# Editing a nanobody against a Rathayibacter protein

The target is an unannotated protein from an unclassified Rathayibacter, or possibly one domain of it: MGNVLGDLTLDLGWTPFLVESDVLSGWPELVGPDIAERTTAEGIADGTLTVLCESTAWATQLRMLGPEILTRLRAAFPEADITALKFRGPDQPSWKHGIRSVPGRGPRDTFG

The starting binder is a nanobody of 114 residues: QVQLVESGGGLVQAGGSLRLSCAASGSIFSTGVIGWYRQAPGKQRELVAAINYKDDIDYADSVKGRFTLSRDNAKNTVYLQMNSLKPEDTAVYYCNVLSFSSYWGQGTQVTVSS

Computed backbone of the complex, before any changes:
Amino acid sequence: MGNVLGDLTLDLGWTPFLVESDVLSGWPELVGPDIAERTTAEGIADGTLTVLCESTAWATQLRMLGPEILTRLRAAFPEADITALKFRGPDQPSWKHGIRSVPGRGPRDTFG
Amino acid sequence: QVQLVESGGGLVQAGGSLRLSCAASGSIFSTGVIGWYRQAPGKQRELVAAINYKDDIDYADSVKGRFTLSRDNAKNTVYLQMNSLKPEDTAVYYCNVLSFSSYWGQGTQVTVSS
Repeated sequence: MGNVLGDLTLDLGWTPFLVESDVLSGWPELVGPDIAERTTAEGIADGTLTVLCESTAWATQLRMLGPEILTRLRAAFPEADITALKFRGPDQPSWKHGIRSVPGRGPRDTFG
Repeated sequence: QVQLVESGGGLVQAGGSLRLSCAASGSIFSTGVIGWYRQAPGKQRELVAAINYKDDIDYADSVKGRFTLSRDNAKNTVYLQMNSLKPEDTAVYYCNVLSFSSYWGQGTQVTVSS
């Protein structure tokens, strides 16, 4: 029995890991299936939750909805101390040059 | 229940103008992001312009300077004024509202003839 979970949960190092895991797991229900299907919550660093978006269009719209999303996050996960959101689109420039029909196109310089 | 009513599409010659309208329910209008997407045959749906409740506006590079997005809060309506239309603007234009659910209109056809 090499499990040290008991000590780690009493050490605050385990508590922040559990809080982040709760946020990432809870992202789909928080934002609903339409947003969840096109996003991936990646992690929290320095109070900022980073979210990968399927396309630059989704990143644009979600940034514009950002204050409402942040309000929900802070209400649902106050212990996570989230103060900001970062929405990033895909950054794969070869999408435009190699594939014209790739769904959810990445950065503007890759498909127009 | 969210209701989206689109209008204003049609056939126009290159260089011409059209104005699209999208009316949305009041609660979604006041908190959501209202956008126009377009989809040409055989192509992916692309974002053309979007506006949020604070009147922050973003345009796709392909339409900047030619299209203007505006809203009338009294009518819960967003307008897309499309000027200097080109044949490549031919598409079905969809109104979209994003508020934690994504809602789409039926689409309105815009055809720009040469």

The site is mostly helical. It offers nonpolar target residues, including Val31, Ile35, Trp58, Met64 and Leu65, alongside the polar Gln61 and the charged Asp34, Arg38, Glu68 and Arg72. The nanobody meets it with its three binding loops, CDR1 to CDR3, and part of its framework. Numbering runs sequentially along each chain and follows no antibody scheme.

Every structure and binding effect described here is computed, not measured. Each variant is made from the best design so far, called the template, and compared with it.

## 1. L98F and S102T

What happens when two CDR3 side chains grow, one into an aromatic ring and the other by a methyl group? The pair is predicted to impair binding, so the starting design remains the template.

Binder Leu98 sits among target Ile35, Trp58, Gln61, Leu62 and Leu65, and Phe98 keeps all but Ile35. Binder Ser102 makes a backbone hydrogen bond to target Asp34, whereas Thr102 finds no lasting contact. The whole nanobody shifts, and its Leu47 leaves target Ala57 and Thr60. Either edit could be responsible.

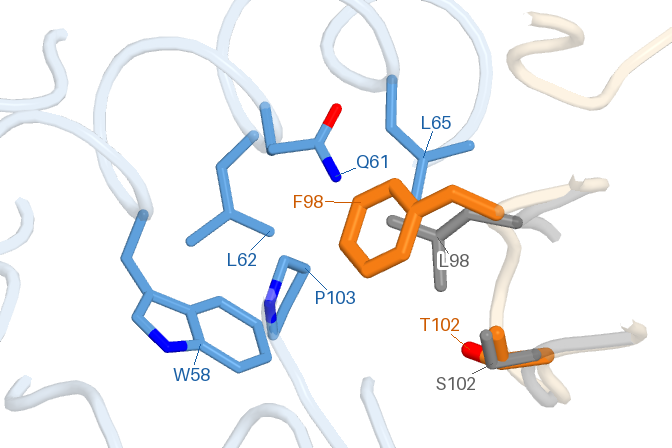
L98F and S102T near target Trp58, Gln61, Leu62 and Leu65, with the old binder laid onto the new pose, old side chains gray, new ones orange and target residues blue. Here and below, any dashes link polar atoms that lie close in one sampled model; some don't hold up in repeat predictions, and the text doesn't count them.

## 2. Y53F

How much does the hydroxyl of this CDR2 tyrosine matter? Removing it is predicted to leave binding about the same, and the template keeps Tyr53.

The tyrosine hydrogen-bonds to target Glu68, while phenylalanine simply rests against that residue. The bond may be worth little because water can satisfy both partners.

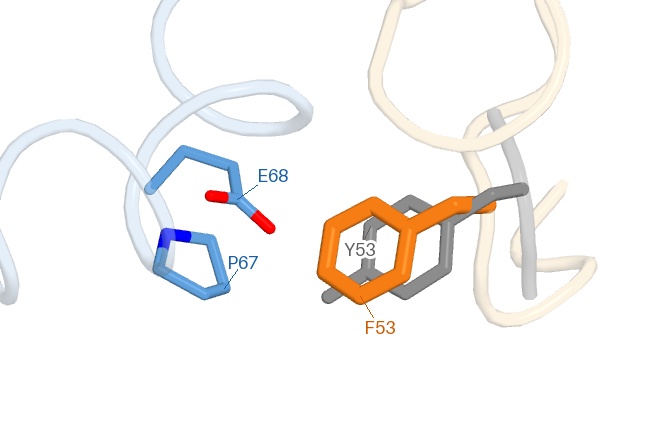
Y53F beside target Pro67 and Glu68.

## 3. A50L and F100M

What if CDR2 gains a leucine while CDR3 trades a ring for a flexible chain? These edits are predicted to impair binding severely and are dropped.

In the template, binder Ala50 touches target Met64, and binder Phe100 lies against target Val31, Glu68, Ile69 and Arg72. The variant cannot be placed reliably on the target, so its contacts are unknown. Crowding at 50 and loss of the flat ring at 100 are both plausible causes.

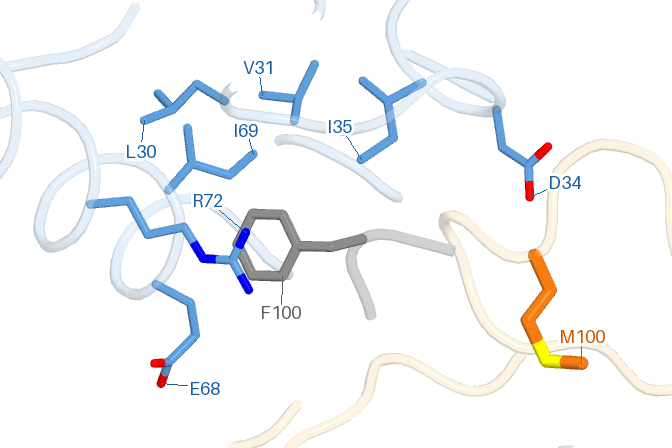
F100M overlaid on the template's pose, near target Val31, Glu68, Ile69 and Arg72.

## 4. A50L and L98F

How do two larger nonpolar residues fare together? They are predicted to impair binding sharply, and neither is kept.

Binder Leu50 reaches target Gln61 as well as Met64, and Phe98 keeps all of the leucine's partners. However, binder Val33 loses its packing on target Gln61, and binder Ser102 its packing on target Asp34. The added bulk may disturb the fit of nearby residues.

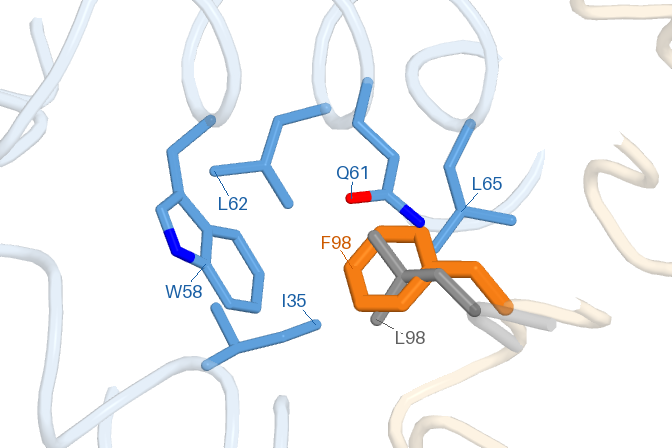
L98F among target Ile35, Trp58, Gln61, Leu62 and Leu65.

## 5. V33H and S102H

What does a histidine in each of CDR1 and CDR3 do? The variant is predicted to impair binding greatly and is set aside.

Binder Val33 normally nestles against target Gln61, Met64 and Leu65, and binder Ser102 meets target Asp34. With the histidines, no dependable binding arrangement emerges. A bulky polar ring may suit the valine's largely nonpolar surroundings poorly, though the two edits cannot be separated.

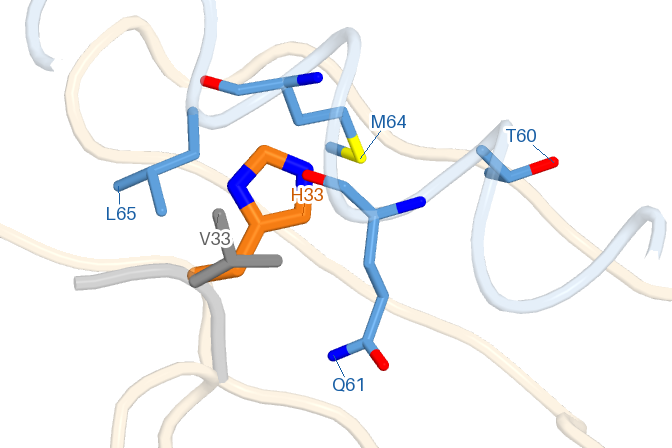
V33H overlaid on the template's pose, near target Gln61, Met64 and Leu65.

## 6. D56G and S99V

What comes of a glycine in CDR2 and a valine in CDR3? Together they are predicted to impair binding heavily, so the template stands.

Binder Asp56 only grazes target Met64, as binder Ser99 does target Leu65, and the variant's placement is uncertain. Such faint contacts do not explain the loss. Altered loop shape might, since glycine frees a backbone and valine restricts it.

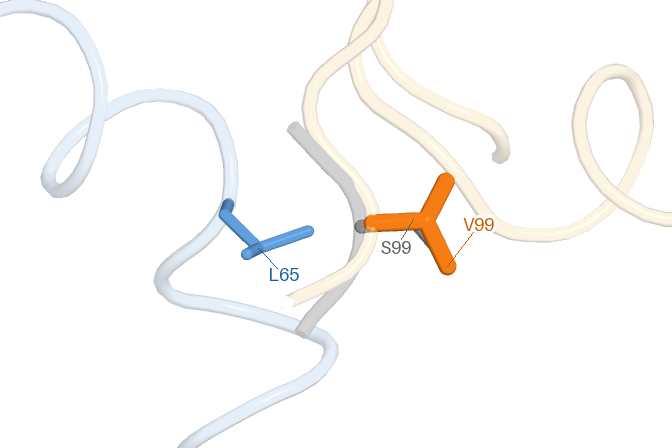
S99V beside target Leu65.

## 7. I51F and N96D

How does the binder respond to a new ring in CDR2 and a negative charge in CDR3? The combination is predicted to impair binding severely and goes no further.

Binder Ile51 hardly reaches target Met64, but binder Asn96 hydrogen-bonds to target Gln61. The variant has no trustworthy pose. Aspartate cannot donate a hydrogen bond as asparagine can, and its charge is costly to bury, although Phe51 could equally be disturbing the nanobody's own packing.

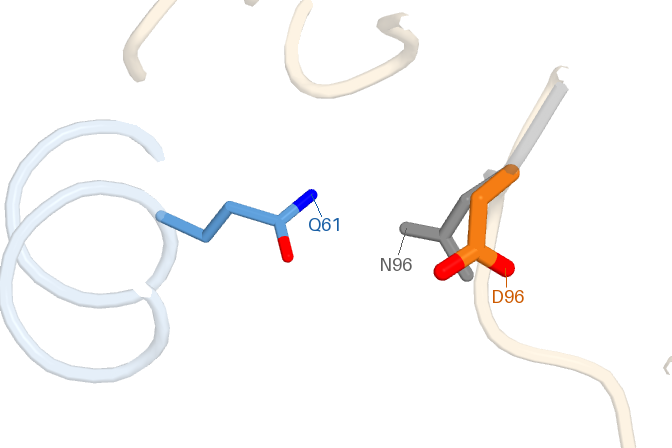
N96D overlaid on the template's pose, beside target Gln61.

## 8. F100L and S101N

What follows when neighboring CDR3 residues become leucine and asparagine? This variant is predicted to impair binding by a wide margin and is discarded.

Binder Ser101 only brushes target Asp34, so the more obvious sacrifice is the broad contact of binder Phe100. Leucine may be too small to span the surface from target Val31 to Arg72. With two edits and no reliable placement, that remains a guess.

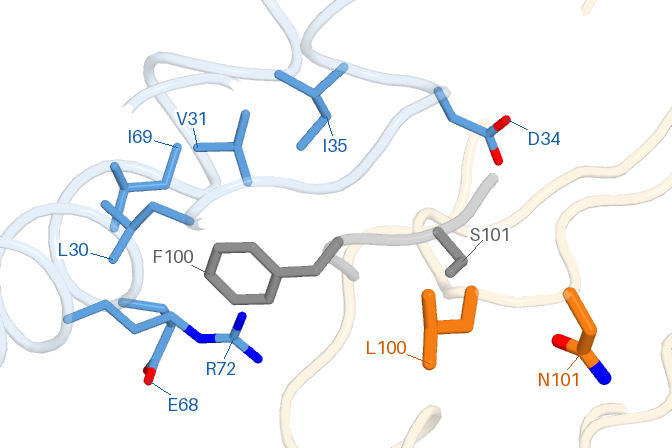
F100L and S101N overlaid on the template's pose, near target Val31, Asp34, Ile69 and Arg72.

## 9. S99G

What is the effect of removing one small CDR3 side chain? This edit alone is predicted to impair binding greatly, and Ser99 stays.

The serine's marginal contact with target Leu65 cannot account for the result, yet the variant no longer settles convincingly on the target. Glycine may loosen the backbone between binder Leu98 and Phe100, both of which pack extensively.

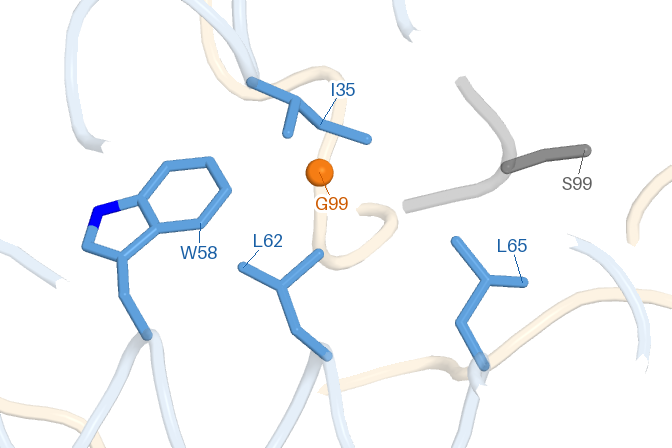
S99G overlaid on the template's pose, near target Ile35, Trp58, Leu62 and Leu65.

## 10. A50V

What do two extra methyl groups do at this CDR2 position? They are predicted to impair binding sharply, so the template retains Ala50.

The alanine fits against target Met64, while the valine variant yields no credible complex. Because this edit comes alone, it suggests that there is very little spare room here. That would also fit both earlier variants carrying A50L.

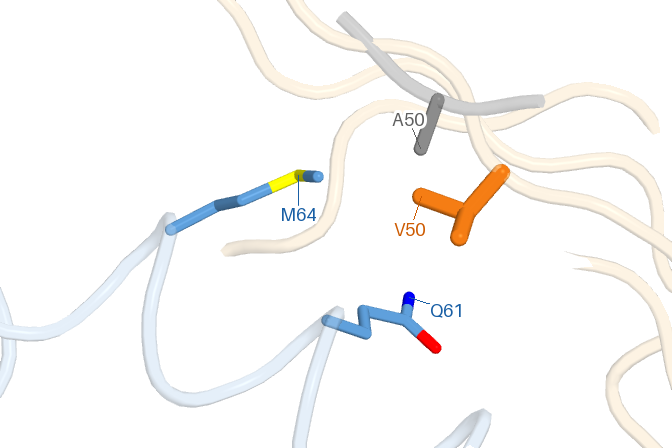
A50V near target Gln61 and Met64.

## 11. A50Q and F100Y

What if both positions become more polar? The edits are predicted to impair binding severely and are not carried forward.

Glutamine puts a long side chain where binder Ala50 meets target Met64, and tyrosine adds a hydroxyl to the ring that lies on target Val31 and Ile69. The variant's position on the target is unresolved. Crowding at 50 could be enough, so little can be concluded about Tyr100.

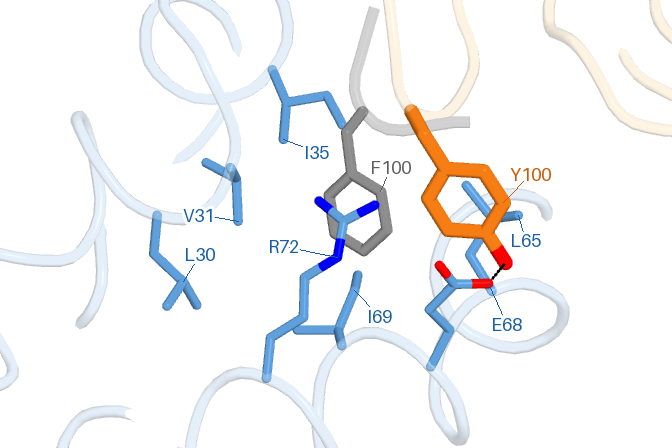
F100Y near target Val31, Leu65, Glu68, Ile69 and Arg72.

## 12. S102G

How does glycine fare late in CDR3? It is predicted to impair binding heavily, and the template is unchanged.

Binder Ser102 touches target Asp34 and hydrogen-bonds to it through the backbone. Glycine could make the same bond in principle, but the variant finds no well-defined pose. A side chain here may supply packing and help hold the backbone in position.

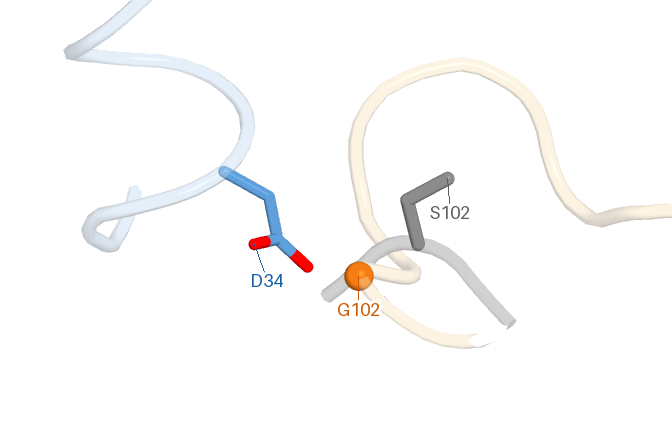
S102G overlaid on the template's pose, beside target Asp34.

## 13. D58E and S101R

What results from a longer acid in CDR2 and a positive charge in CDR3? The pair is predicted to improve binding, and this variant becomes the template.

Binder Glu58 keeps the aspartate's contact with target Thr60 and extends to target Met64. Where binder Ser101 scarcely met target Asp34, Arg101 forms a salt bridge with it. Pairing opposite charges is an appealing explanation, but either edit may contribute.

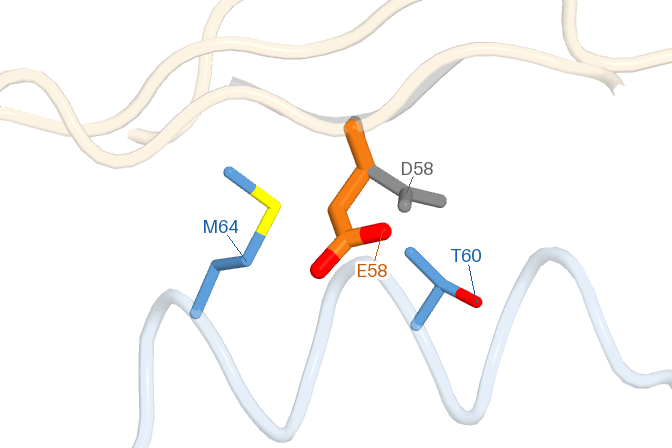
D58E beside target Thr60 and Met64.

## 14. S99Y

What does a large aromatic residue do in place of this CDR3 serine? The edit is predicted to improve binding and joins the template.

Binder Ser99 only skims target Ile35 and Leu65, whereas Tyr99 lies against target Leu65 and Glu68. The ring probably covers surface that serine cannot reach. Tyrosine also lacks both the flexibility of glycine and the branching next to the backbone of valine, the earlier substitutes here.

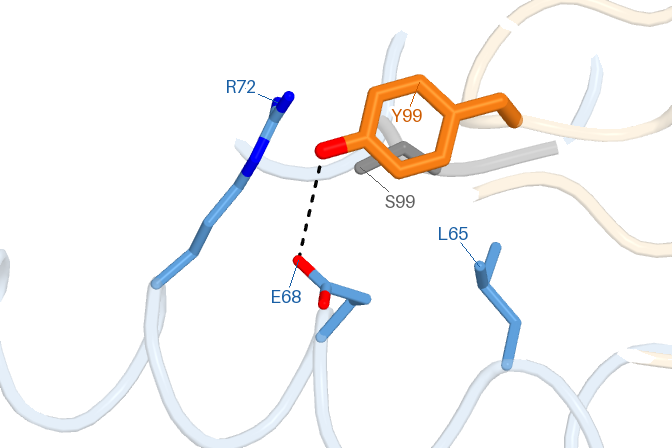
S99Y near target Leu65, Glu68 and Arg72.

## 15. T31I

What changes when a CDR1 threonine becomes nonpolar? The edit is predicted to make little difference to binding and is not adopted.

At binder position 31, threonine and isoleucine alike make only glancing contact with target Leu65. The position seems too far from the target for extra nonpolar surface to count.

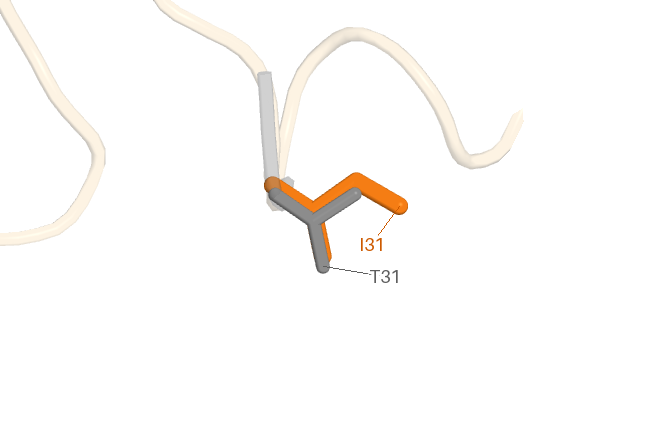
T31I, with no target residue close enough to be drawn.

## 16. E58F and S102I

What happens when nonpolar residues replace an acid in CDR2 and a serine in CDR3? These edits are predicted to improve binding, and both enter the template.

Binder Phe58 stays on target Thr60 but gives up Met64. Binder Ile102 preserves the backbone bond to target Asp34 and adds packing against target Arg38 and Trp58. Binder Trp104 now meets that tryptophan too, while binder Leu98 leaves it and picks up target Leu62. Binder Val33 gains a backbone hydrogen bond to target Gln61. The wider packing around Ile102 may drive the gain, but neither edit is tested alone.

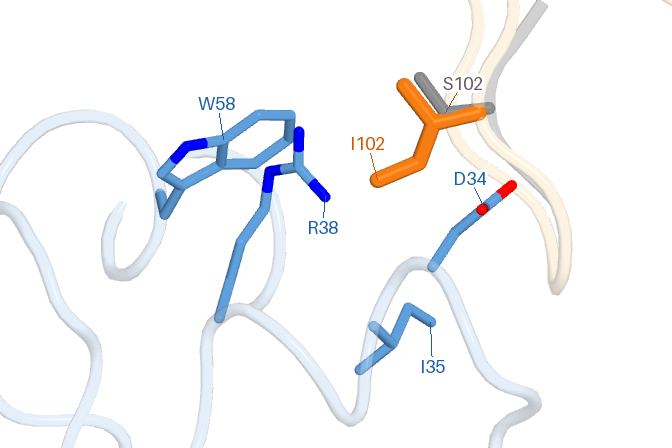
S102I among target Asp34, Ile35, Arg38 and Trp58.

## 17. A50I and I102F

How does the new template respond to more bulk at these CDR2 and CDR3 positions? The variant is predicted to impair binding greatly, so Ala50 and Ile102 remain.

Binder Ile50 touches target Thr60 and Gln61 in addition to Met64. Binder Phe102 keeps target Asp34 and Trp58 but loses Arg38. That loss may matter, although every variant that enlarges position 50 fares badly. Extra contacts there may signal crowding.

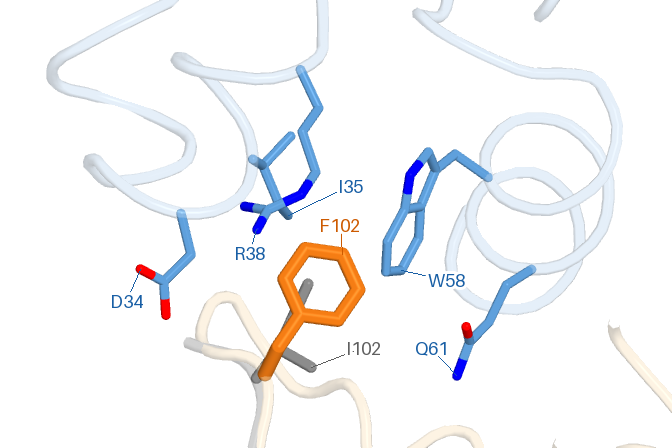
I102F near target Asp34, Arg38 and Trp58.

## 18. F100W

What does a larger ring system do in CDR3? Predicted binding stays about level, and the template keeps Phe100.

Binder Trp100 retains the phenylalanine's contacts with target Val31, Leu65, Glu68, Ile69 and Arg72, and adds target Ile35. The patch appears to accept either aromatic residue without rewarding the extra size.

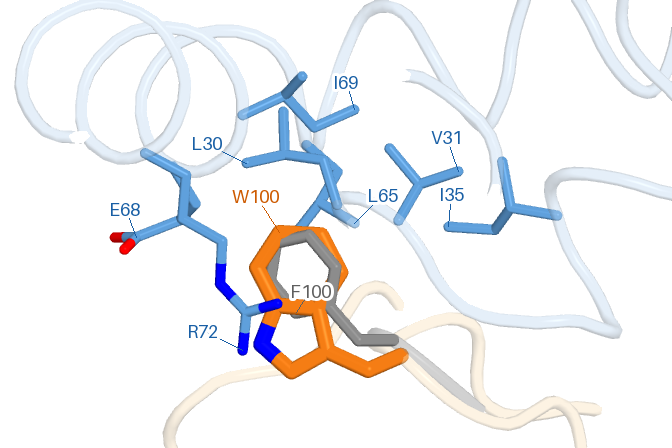
F100W among target Val31, Ile35, Leu65, Glu68, Ile69 and Arg72.

## The resulting design

The best design overall is variant 16, which differs from the start by D58F, S99Y, S101R and S102I. It is predicted to improve binding greatly over the starting nanobody, and its interface is modelled with confidence.

Its sequence is: QVQLVESGGGLVQAGGSLRLSCAASGSIFSTGVIGWYRQAPGKQRELVAAINYKDDIFYADSVKGRFTLSRDNAKNTVYLQMNSLKPEDTAVYYCNVLYFRIYWGQGTQVTVSS

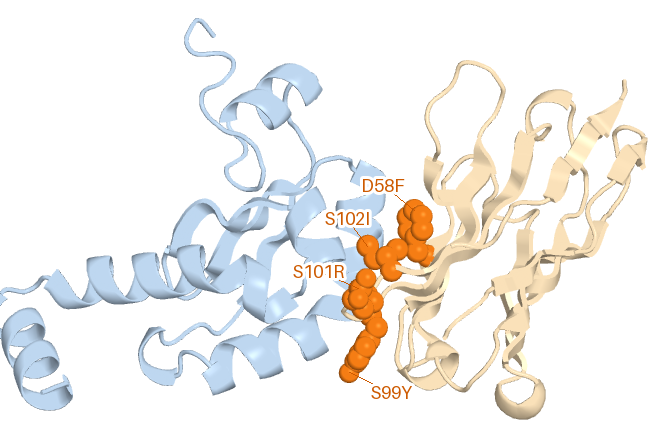
The whole final complex, with the target pale blue, the binder pale orange and the side chains that differ from the start as orange spheres.

## What this target wants from a binder

The predictions favor a CDR3 that covers the target's nonpolar helical surface. Binder Leu98 sits among target Ile35, Gln61, Leu62 and Leu65, Tyr99 adds a ring against target Leu65, and phenylalanine or tryptophan at 100 spans target Val31, Ile69 and Arg72. The favored design also pairs binder Arg101 with target Asp34 and packs binder Ile102 against target Arg38 and Trp58, though each arrives alongside another edit.

Elsewhere, the modelled interface rests on hydrogen bonds to target Gln61 from binder Tyr37, Asn96 and the backbone of Val33. Binder Ala50 and Asn52 meet target Met64, while binder Leu47 and Phe58 cover target Thr60. Binder positions 31 and 53 tolerate the conservative edits tried.

The predictions argue most clearly against anything larger than alanine at binder position 50 and against glycine at 99 or 102. They also discourage phenylalanine at 98, nonaromatic residues at 100, histidine at 33 and aspartate at 96, but those warnings come only from paired edits and are less certain.